Interviewer: The target is a DUF3617 family protein from Sedimenticola, possibly just one domain, and the binder is a nanobody.

Target sequence: MSVRYAMLASVLLFTMTPAAAEDMQISPGLWEVQITSKMPMLPQPTVKSMQHCFTTGQLSPDKIMENSSNCEFSDVQSSGSELNWKMSCTGHGGSMSGTGHFESAGTSMNGTLLMTMQMQGQQITMEHQWSGKRIGDCP

Starting nanobody: QVQLAESGGGLVQPGGSLRLSCSASGGIFIILEVGWYRQAPGKQRELVASIELFPLALTNYADSVKGRFTISRDNVEKRVYLEMNNLKPEDTAVYYCNAEVLVFSYWGQGTQVTVSS

The two are predicted to dock like this:
């Protein structure tokens, strides 16, 4: 009876474990955030100012996606200083697509959300910009 | 078309608490912001609290309610709440839910809150 030998090929399997996306980081505390909204139909941008207490410093992609359950997200990229995504939403009578970008320097942050809506042959583009700074501790 | 429903209003004694709820239904792409407004008799409608639902969940409060009122959301039940504590007679008003959906603004029918001994 001939014994068949098994060929030992040392294949170096480089298991590419997907790197966990790092959450974007901000310093917890009281922040002043200015939101500027631009639309082609309006003659001037709308500006809002808000004061918000961030009790945690982690802005995760998962939280962003949970904040909108009607959309599909793609090209999600996150690091300690940056958060990016694309989104596509469908609703009654139309569709919407968007891109988001946020960046942080710890005690300051900036962001942009560009959204384009298609309804009845019309294209409407909406831009939101965030500019934020930490101003102290939460009350 | 978006439809808003408020609930949780009523009569309460000074120092008491109420929780208002706002839910939305209909053909919704994405709700960007929900606000609670109130209007007392003979007064203009005023913002009480707001929450930016997407992307950061930022909150904002009128000075007159800071520390007493809390706005929050429940993504599972798809509701926005206004928890009102330490109620005062000057909080008596009709409370309205408002939702900003892209370029459109929608309002509920209102719910009466009465703070009286």
């Amino acid at each position: 009876m001939s014994v068949r030998y098994a060929m030992l090929a040392s294949v170096l399997l480089f298991t590419m474990t997907p790197a966990a996306a790092e959450d974007m980081q901000i310093s917890p505390g009281l922040w002043e955030v200015q939101i500027t909204s631009k639309m082609p139909m309006l003659p001037q941008p709308t500006v809002k100012s808000m004061q918000h207490c961030f009790t945690t410093g982690q802005l995760s992609p998962d939280k962003i996606m949970e904040n909108s359950s009607n959309c599909e997200f793609s090209d999600v990229q996150s690091s300690g200083s940056e958060l990016n995504w694309k989104m596509s939403c469908t609703g009654h009578g139309g569709s919407m697509s968007g891109t988001g970008h946020f960046e942080s320097a710890g005690t300051s942050m900036n962001g942009t959300l560009l959204m384009t809506m298609q309804m009845q042959g019309q294209q409407i583009t909406m831009e939101h910009q965030w500019s934020g700074k930490r101003i102290g501790d939460c009350p | 078309q978006v439809q808003l429903a408020e609930s949780g209003g009523g009569l309460v004694q000074p120092g008491g608490s109420l929780r208002l709820s706002c839910s939305a239904s209909g053909g919704i792409f994405i709700i960007l912001e929900v606000g609670w407004y109130r209007q007392a008799p003979g007064k203009q409608r005023e913002l009480v609290a707001s929450i930016e639902l997407f992307p950061l969940a930022l909150t904002n409060y009128a000075d007159s309610v800071k520390g007493r009122f809390t706005i929050s959301r429940d993504n599972v039940e798809k509701r926005v709440y206004l928890e009102m504590n330490n109620l005062k007679p000057e909080d008596t008003a009709v409370y309205y839910c408002n939702a900003e959906v892209l370029v459109f603004s929608y309002w509920g029918q209102g719910t009466q809150v009465t703070v009286s001994s």

How does the starting design sit?

Designer: Numbering each chain sequentially, binder F29 and I30 in CDR1 lie against target T90 and M96, respectively, and binder E33 forms a salt bridge with target K48. CDR2 covers a largely hydrophobic surface including target M50, I64, W85 and W130, while CDR3 meets several methionines. These structures and every effect on binding are computed rather than measured.

Interviewer: What happens with F54I/A57P?

Designer: The modelled interface deteriorates sharply. Binder F54 originally nestles among target I64, F73, W85, M87 and L113, while binder A57 grazes target H52. The edits remove an aromatic ring and constrain the backbone, but the mutant cannot be placed reliably, so the cause is unclear.

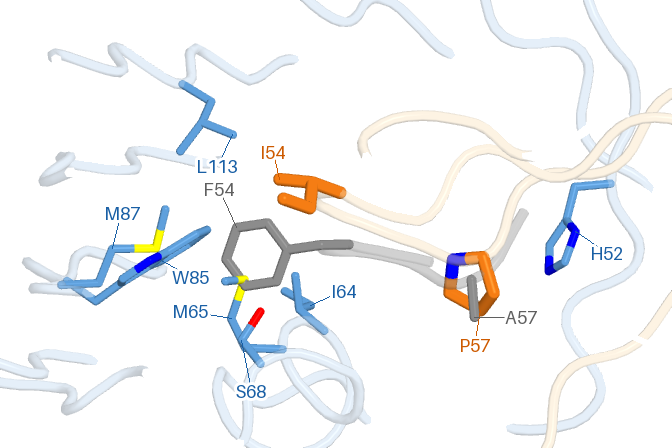
F54I/A57P near target H52, I64 and W85, with old side chains gray, new ones orange and target residues blue. In every panel, a dashed line is a polar contact in that particular model; the description keeps to bonds found in a majority of the models.

Interviewer: And E52L/L53Y/F54I/A57P?

Designer: Predicted affinity increases, making this the running best. Binder position 52 trades a hydrogen bond to target W130 for packing against target M50, and position 53 still only brushes target N67. Binder I54 meets target M115 instead of the aromatic cluster, P57 meets target N67, and P55 moves toward target I35, L113 and H128. Since F54I/A57P fares badly alone, E52L/L53Y makes the difference, perhaps because leucine suits the nonpolar surroundings better than glutamate.

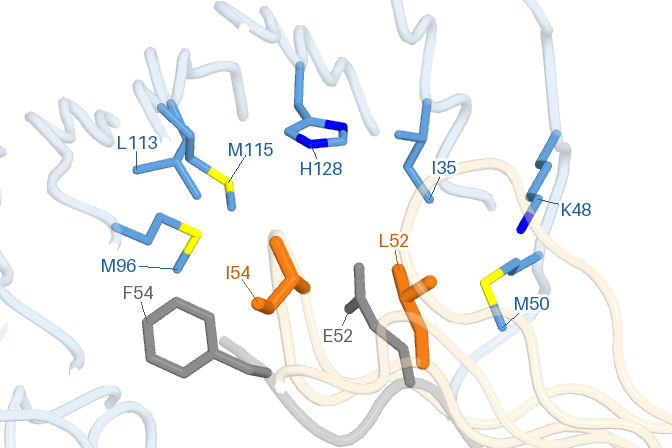
F54I and E52L with target I35, M50 and M115.

Interviewer: With those four edits carried forward, what does L56I/F104T do?

Designer: It is predicted to weaken binding greatly. Beforehand, binder L56 rests against target F102 and W130, and binder F104 has no lasting target partner. No dependable pose emerges, and neither edit can be singled out.

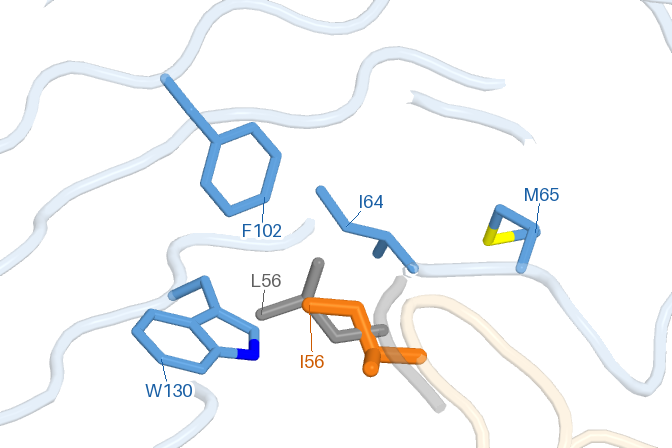
L56I beside target I64, F102 and W130.

Interviewer: How about L58I/L102Y?

Designer: The predicted effect is strongly negative. Binder I58 keeps leucine's contacts with target V33, M50 and H52 and adds target F54. Binder position 102 leaves target M117 and M119 for M96, M115, M126 and H128. CDR2 also rearranges, with P55 losing target L113 and H128, so the new contacts may come at the expense of a better fit.

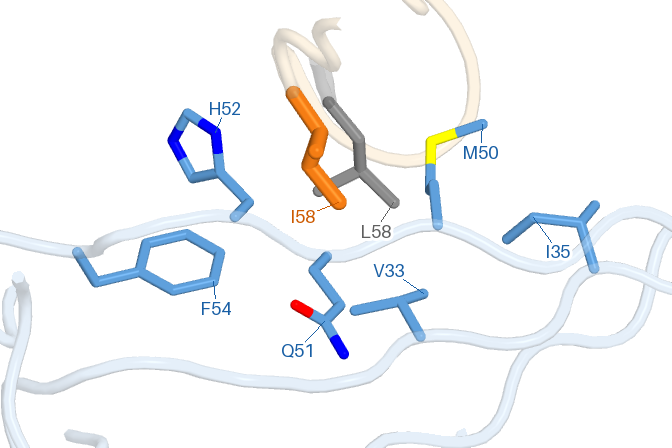
L58I among target V33, M50, H52 and F54.

Interviewer: What comes of E33D/Y53W?

Designer: This mutant is predicted to bind far more weakly. The shorter binder D33 preserves the salt bridge to target K48. Where tyrosine only skims target N67, tryptophan presses against target N67, S68, M87 and M115. The nanobody shifts, possibly to accommodate that larger ring, and its P55 loses target I35 and L113.

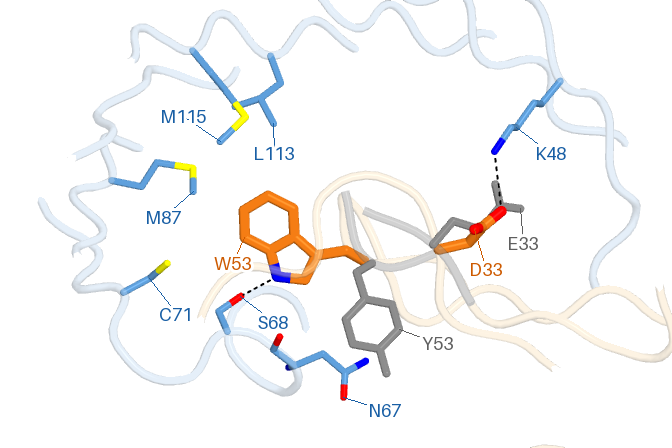
Y53W and E33D with target K48, N67 and M87.

Interviewer: And L52Q/Y53R?

Designer: Predicted affinity decreases. Binder Q52 touches target M50 as leucine does. Binder R53 replaces a glancing contact at target N67 with a hydrogen bond to the backbone of target M65. The contacts don't explain the decline, though partly burying polar groups may carry a cost.

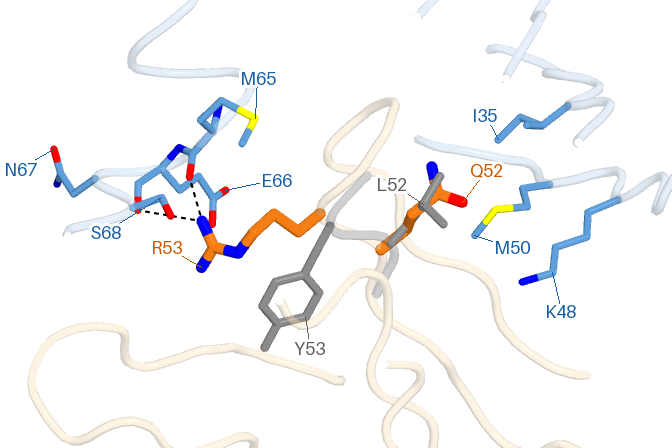
Y53R and L52Q near target M50, M65 and N67.

Interviewer: What about P57S/L102P?

Designer: The modelled interface deteriorates markedly. Binder position 57 gives up target N67 and merely grazes target H52, while position 102 exchanges target M117 and M119 for M126. Removing proline from one loop and adding it to another may disturb the shapes of both.

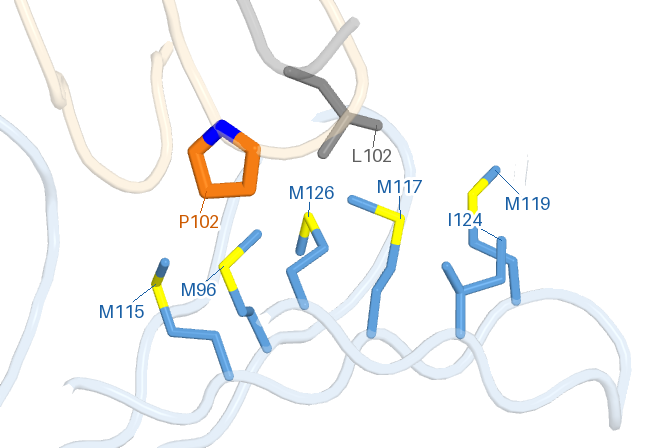
L102P with target M117, M119 and M126.

Interviewer: How does Y53H/P57N/L58R/L102M fare?

Designer: It is predicted to weaken binding substantially, and the nanobody adopts a different pose. Binder H53 skims target L42 and T46 instead of N67, and binder N57 and R58 have no stable partners. Binder M102 still finds target methionines. A charged arginine plausibly suits target V33 and M50 poorly, although that edit is not isolated.

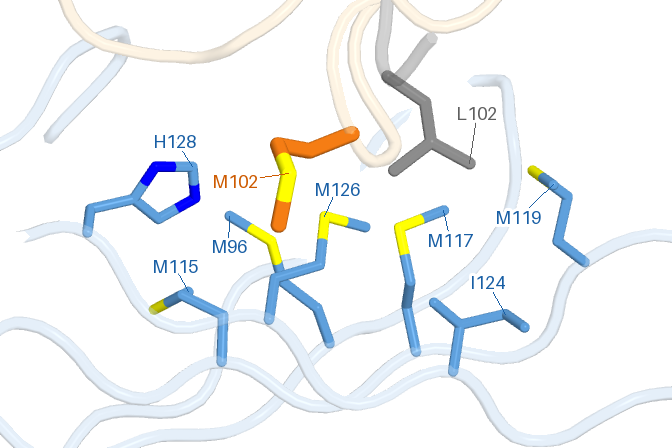
L102M among target M96, M115, M117 and M126.

Interviewer: What is the effect of I54T/P57H?

Designer: Predicted affinity decreases steeply. In the running best, binder I54 contacts target M115 and binder P57 contacts target N67. The mutant has no trustworthy placement; a more polar, less constrained CDR2 is one possible reason.

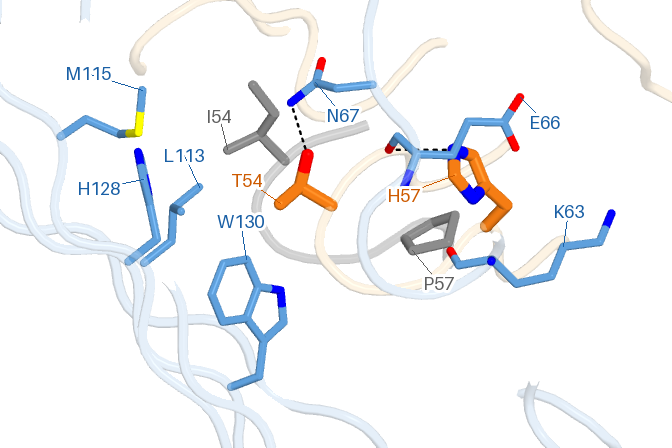
I54T/P57H near target E66, N67 and M115.

Interviewer: And F29Q/L56N?

Designer: The predicted effect is very negative. Binder F29 normally lies along target T90, G91, G94 and S95, and binder L56 against target F102 and W130. Polar amides probably replace those hydrophobic surfaces poorly, but the mutant's pose is too uncertain to show how.

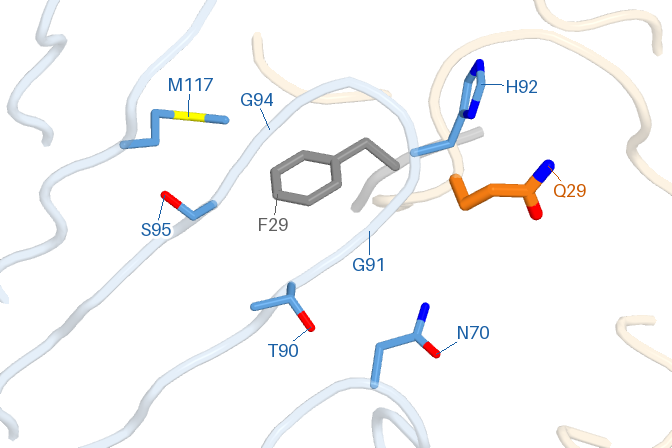
F29Q near target T90, G91 and G94, with the mutant laid onto the earlier design's pose.

Interviewer: What does I28S/S105N do?

Designer: The modelled interface improves, and both edits join the running best. Binder I28 has no persistent contact, whereas S28 makes a backbone-to-backbone hydrogen bond with target H92. Binder position 105 has no steady partner either way. Binder E100 gains a salt bridge to target K48 and I30 gains target T90, though F29 loses target G91. Serine may help CDR1 settle, but the edits' contributions cannot be separated.

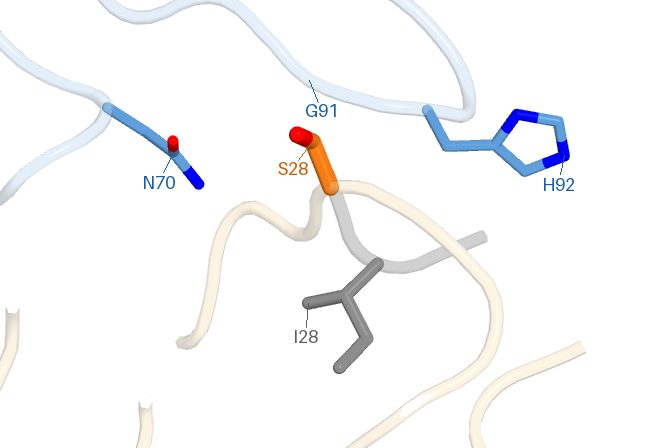
I28S beside target N70, G91 and H92, with the old binder laid onto the new pose.

Interviewer: From there, what about L56V/L58I/T59L/L102F?

Designer: The mutant is predicted to bind much more weakly. Binder position 56 leaves target F102 and W130 for target L59 and K63, and position 58 loses target V33 and M50. Lacking threonine's hydroxyl, binder L59 keeps only the backbone hydrogen bond to target H52. Binder F102 trades target M117 for M115 and M126. The pose shifts, and the bond from binder S28 to target H92 disappears.

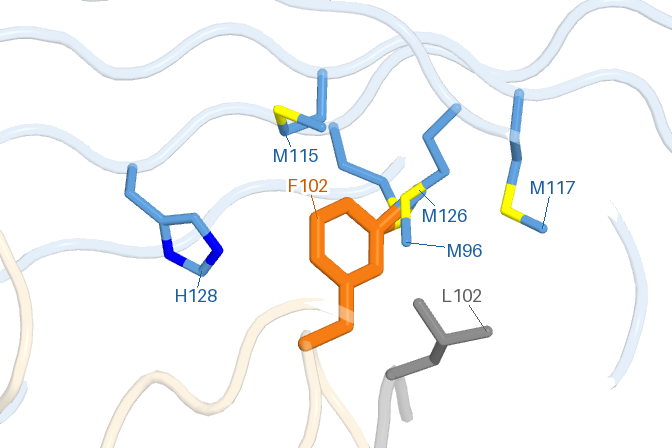
L102F with target M96, M115, M117 and M126.

Interviewer: And L32G/I54F/L56T/P57R?

Designer: The modelled interface deteriorates severely, leaving no credible pose. Binder L32 only brushes target M39 beforehand, but binder I54, L56 and P57 together engage target M115, F102, W130, I64 and E66. Changing their size, polarity and rigidity at once may undo that fit.

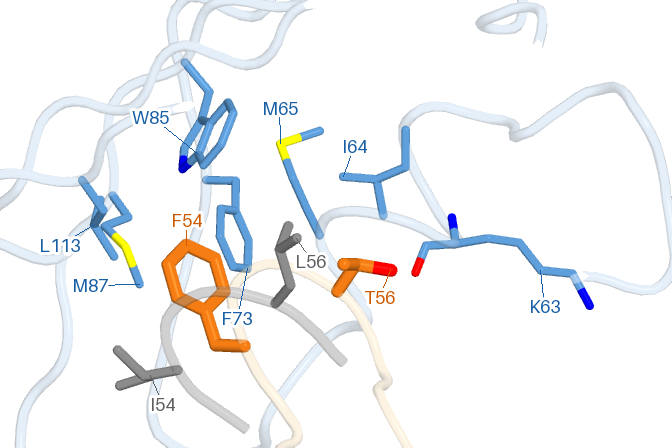
I54F and L56T near target I64, F73 and W85, with the mutant superimposed on the earlier design's pose.

Interviewer: How does S28D/I30L/L58Q/V103I compare?

Designer: Predicted affinity decreases greatly. The edits touch widely spaced contacts: binder S28 with target H92, I30 with target C89, T90 and M96, L58 with target V33, M50 and H52, and V103 with target M39 and M41. Without a reliable mutant structure, the cause stays open.

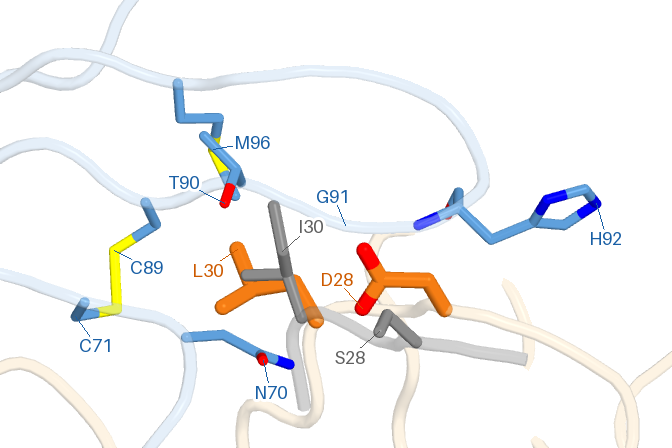
I30L and S28D near target C89, H92 and M96, with the mutant laid onto the earlier design's pose.

Interviewer: What happens with I30V/T59V/E100Q/L102F?

Designer: The predicted effect is large and negative. Binder V30 loses target T90, and binder V59 replaces threonine's bonds to target H52 with a backbone bond to target Q51. Neutral binder Q100 cannot form the salt bridge to target K48. Binder F102 adds target I124 and M126, which apparently does not compensate.

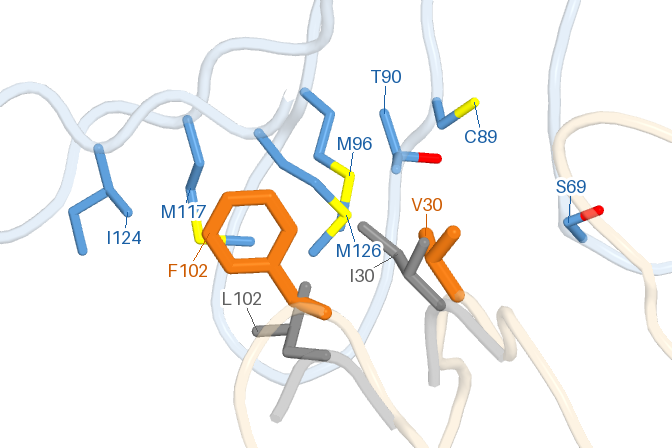
I30V and L102F with target C89, T90, M96 and M126.

Interviewer: And E100F/L102Q?

Designer: That pair is predicted to weaken binding considerably. Binder F100 forfeits the salt bridge to target K48 and hardly reaches target H128. Binder Q102 retains target M96 and M117, but presents a polar amide to them. Either change could contribute as the pose shifts and CDR1 loses its hydrogen bonds to target H92 and N70.

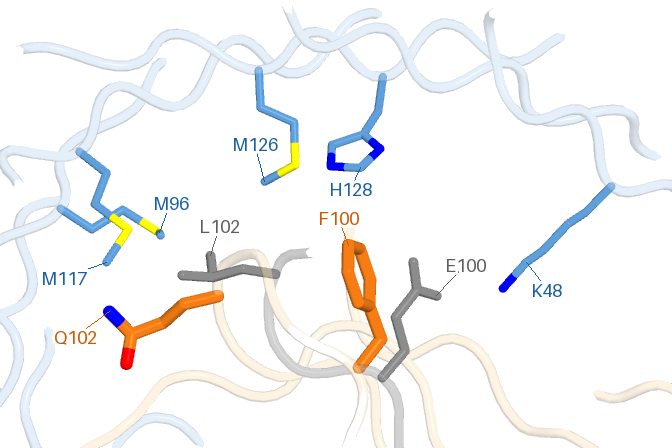
L102Q and E100F with target K48, M96, M117 and H128.

Interviewer: What about L32F/L56I?

Designer: This mutant is predicted to bind more tightly and becomes the running best. Where binder L32 just grazes target M39, F32 lies against target M39, M96 and H128. Binder I56 keeps leucine's partners, target F102 and W130. The ring may fill spare space, although its effect is not isolated. Isoleucine at 56 is evidently acceptable here, despite the L56I/F104T result.

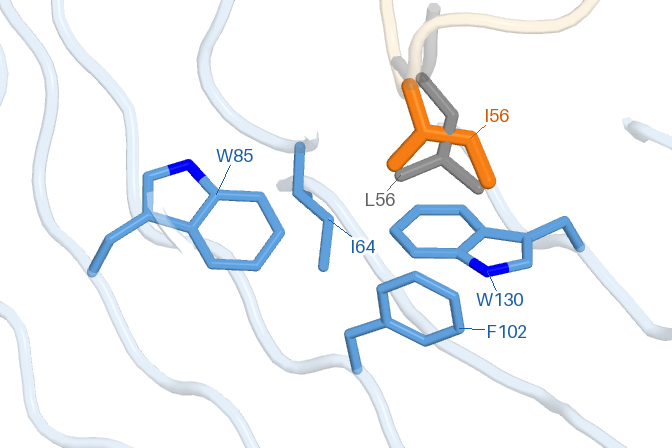
L56I among target I64, W85, F102 and W130.

Interviewer: And L102D/V103G on that background?

Designer: Predicted affinity decreases sharply, and the pose is unresolved. Before the edits, binder L102 sits among target M41, M117 and M126, and binder V103 against target M41 and L42. Aspartate brings charge to this oily patch and glycine removes a side chain, so lost hydrophobic packing is a likely explanation.

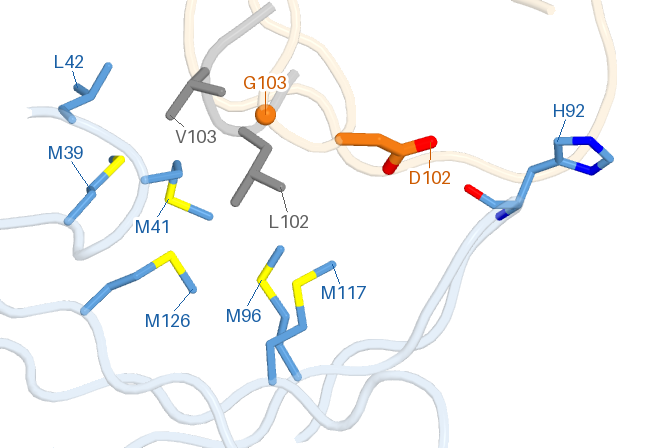
L102D/V103G near target M41, L42, M117 and M126, with the mutant superimposed on the earlier design's pose.

Interviewer: Which design is best overall?

Designer: The one carrying I28S/L32F/E52L/L53Y/F54I/L56I/A57P/S105N. It is predicted to bind far more tightly than the start, with a confidently modelled interface.

Final sequence: QVQLAESGGGLVQPGGSLRLSCSASGGSFIIFEVGWYRQAPGKQRELVASILYIPIPLTNYADSVKGRFTISRDNVEKRVYLEMNNLKPEDTAVYYCNAEVLVFNYWGQGTQVTVSS

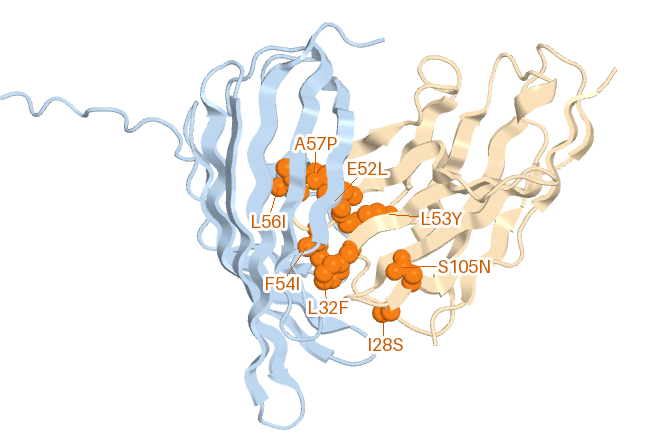
The final complex, with the target pale blue, the binder pale orange and side chains that differ from the start as orange spheres.

Interviewer: So what does this target want from a binder?

Designer: The predictions favor broad hydrophobic packing supported by specific polar contacts. In CDR2, they favor aliphatic side chains and prolines: binder L52, I54, P55, I56, P57 and L58 cover target V33, I35, M50, I64, F102, L113, M115, H128 and W130. Binder I30, aromatic F32, L102 and V103 supply nonpolar surfaces for the target's methionines.

They also favor acidic binder E33 and E100 beside target K48, the hydroxyl of binder T59 at target H52, and a CDR1 backbone able to bond with target H92 and N70. They disfavor combinations that put polar or charged residues at binder positions 54, 56, 58 or 102, remove P57, or neutralize E100. Every mutant replacing binder L102 also fares poorly, even with aromatic rings that add contacts. Because the edits come in groups, these preferences are firmer for the combinations than for any single residue.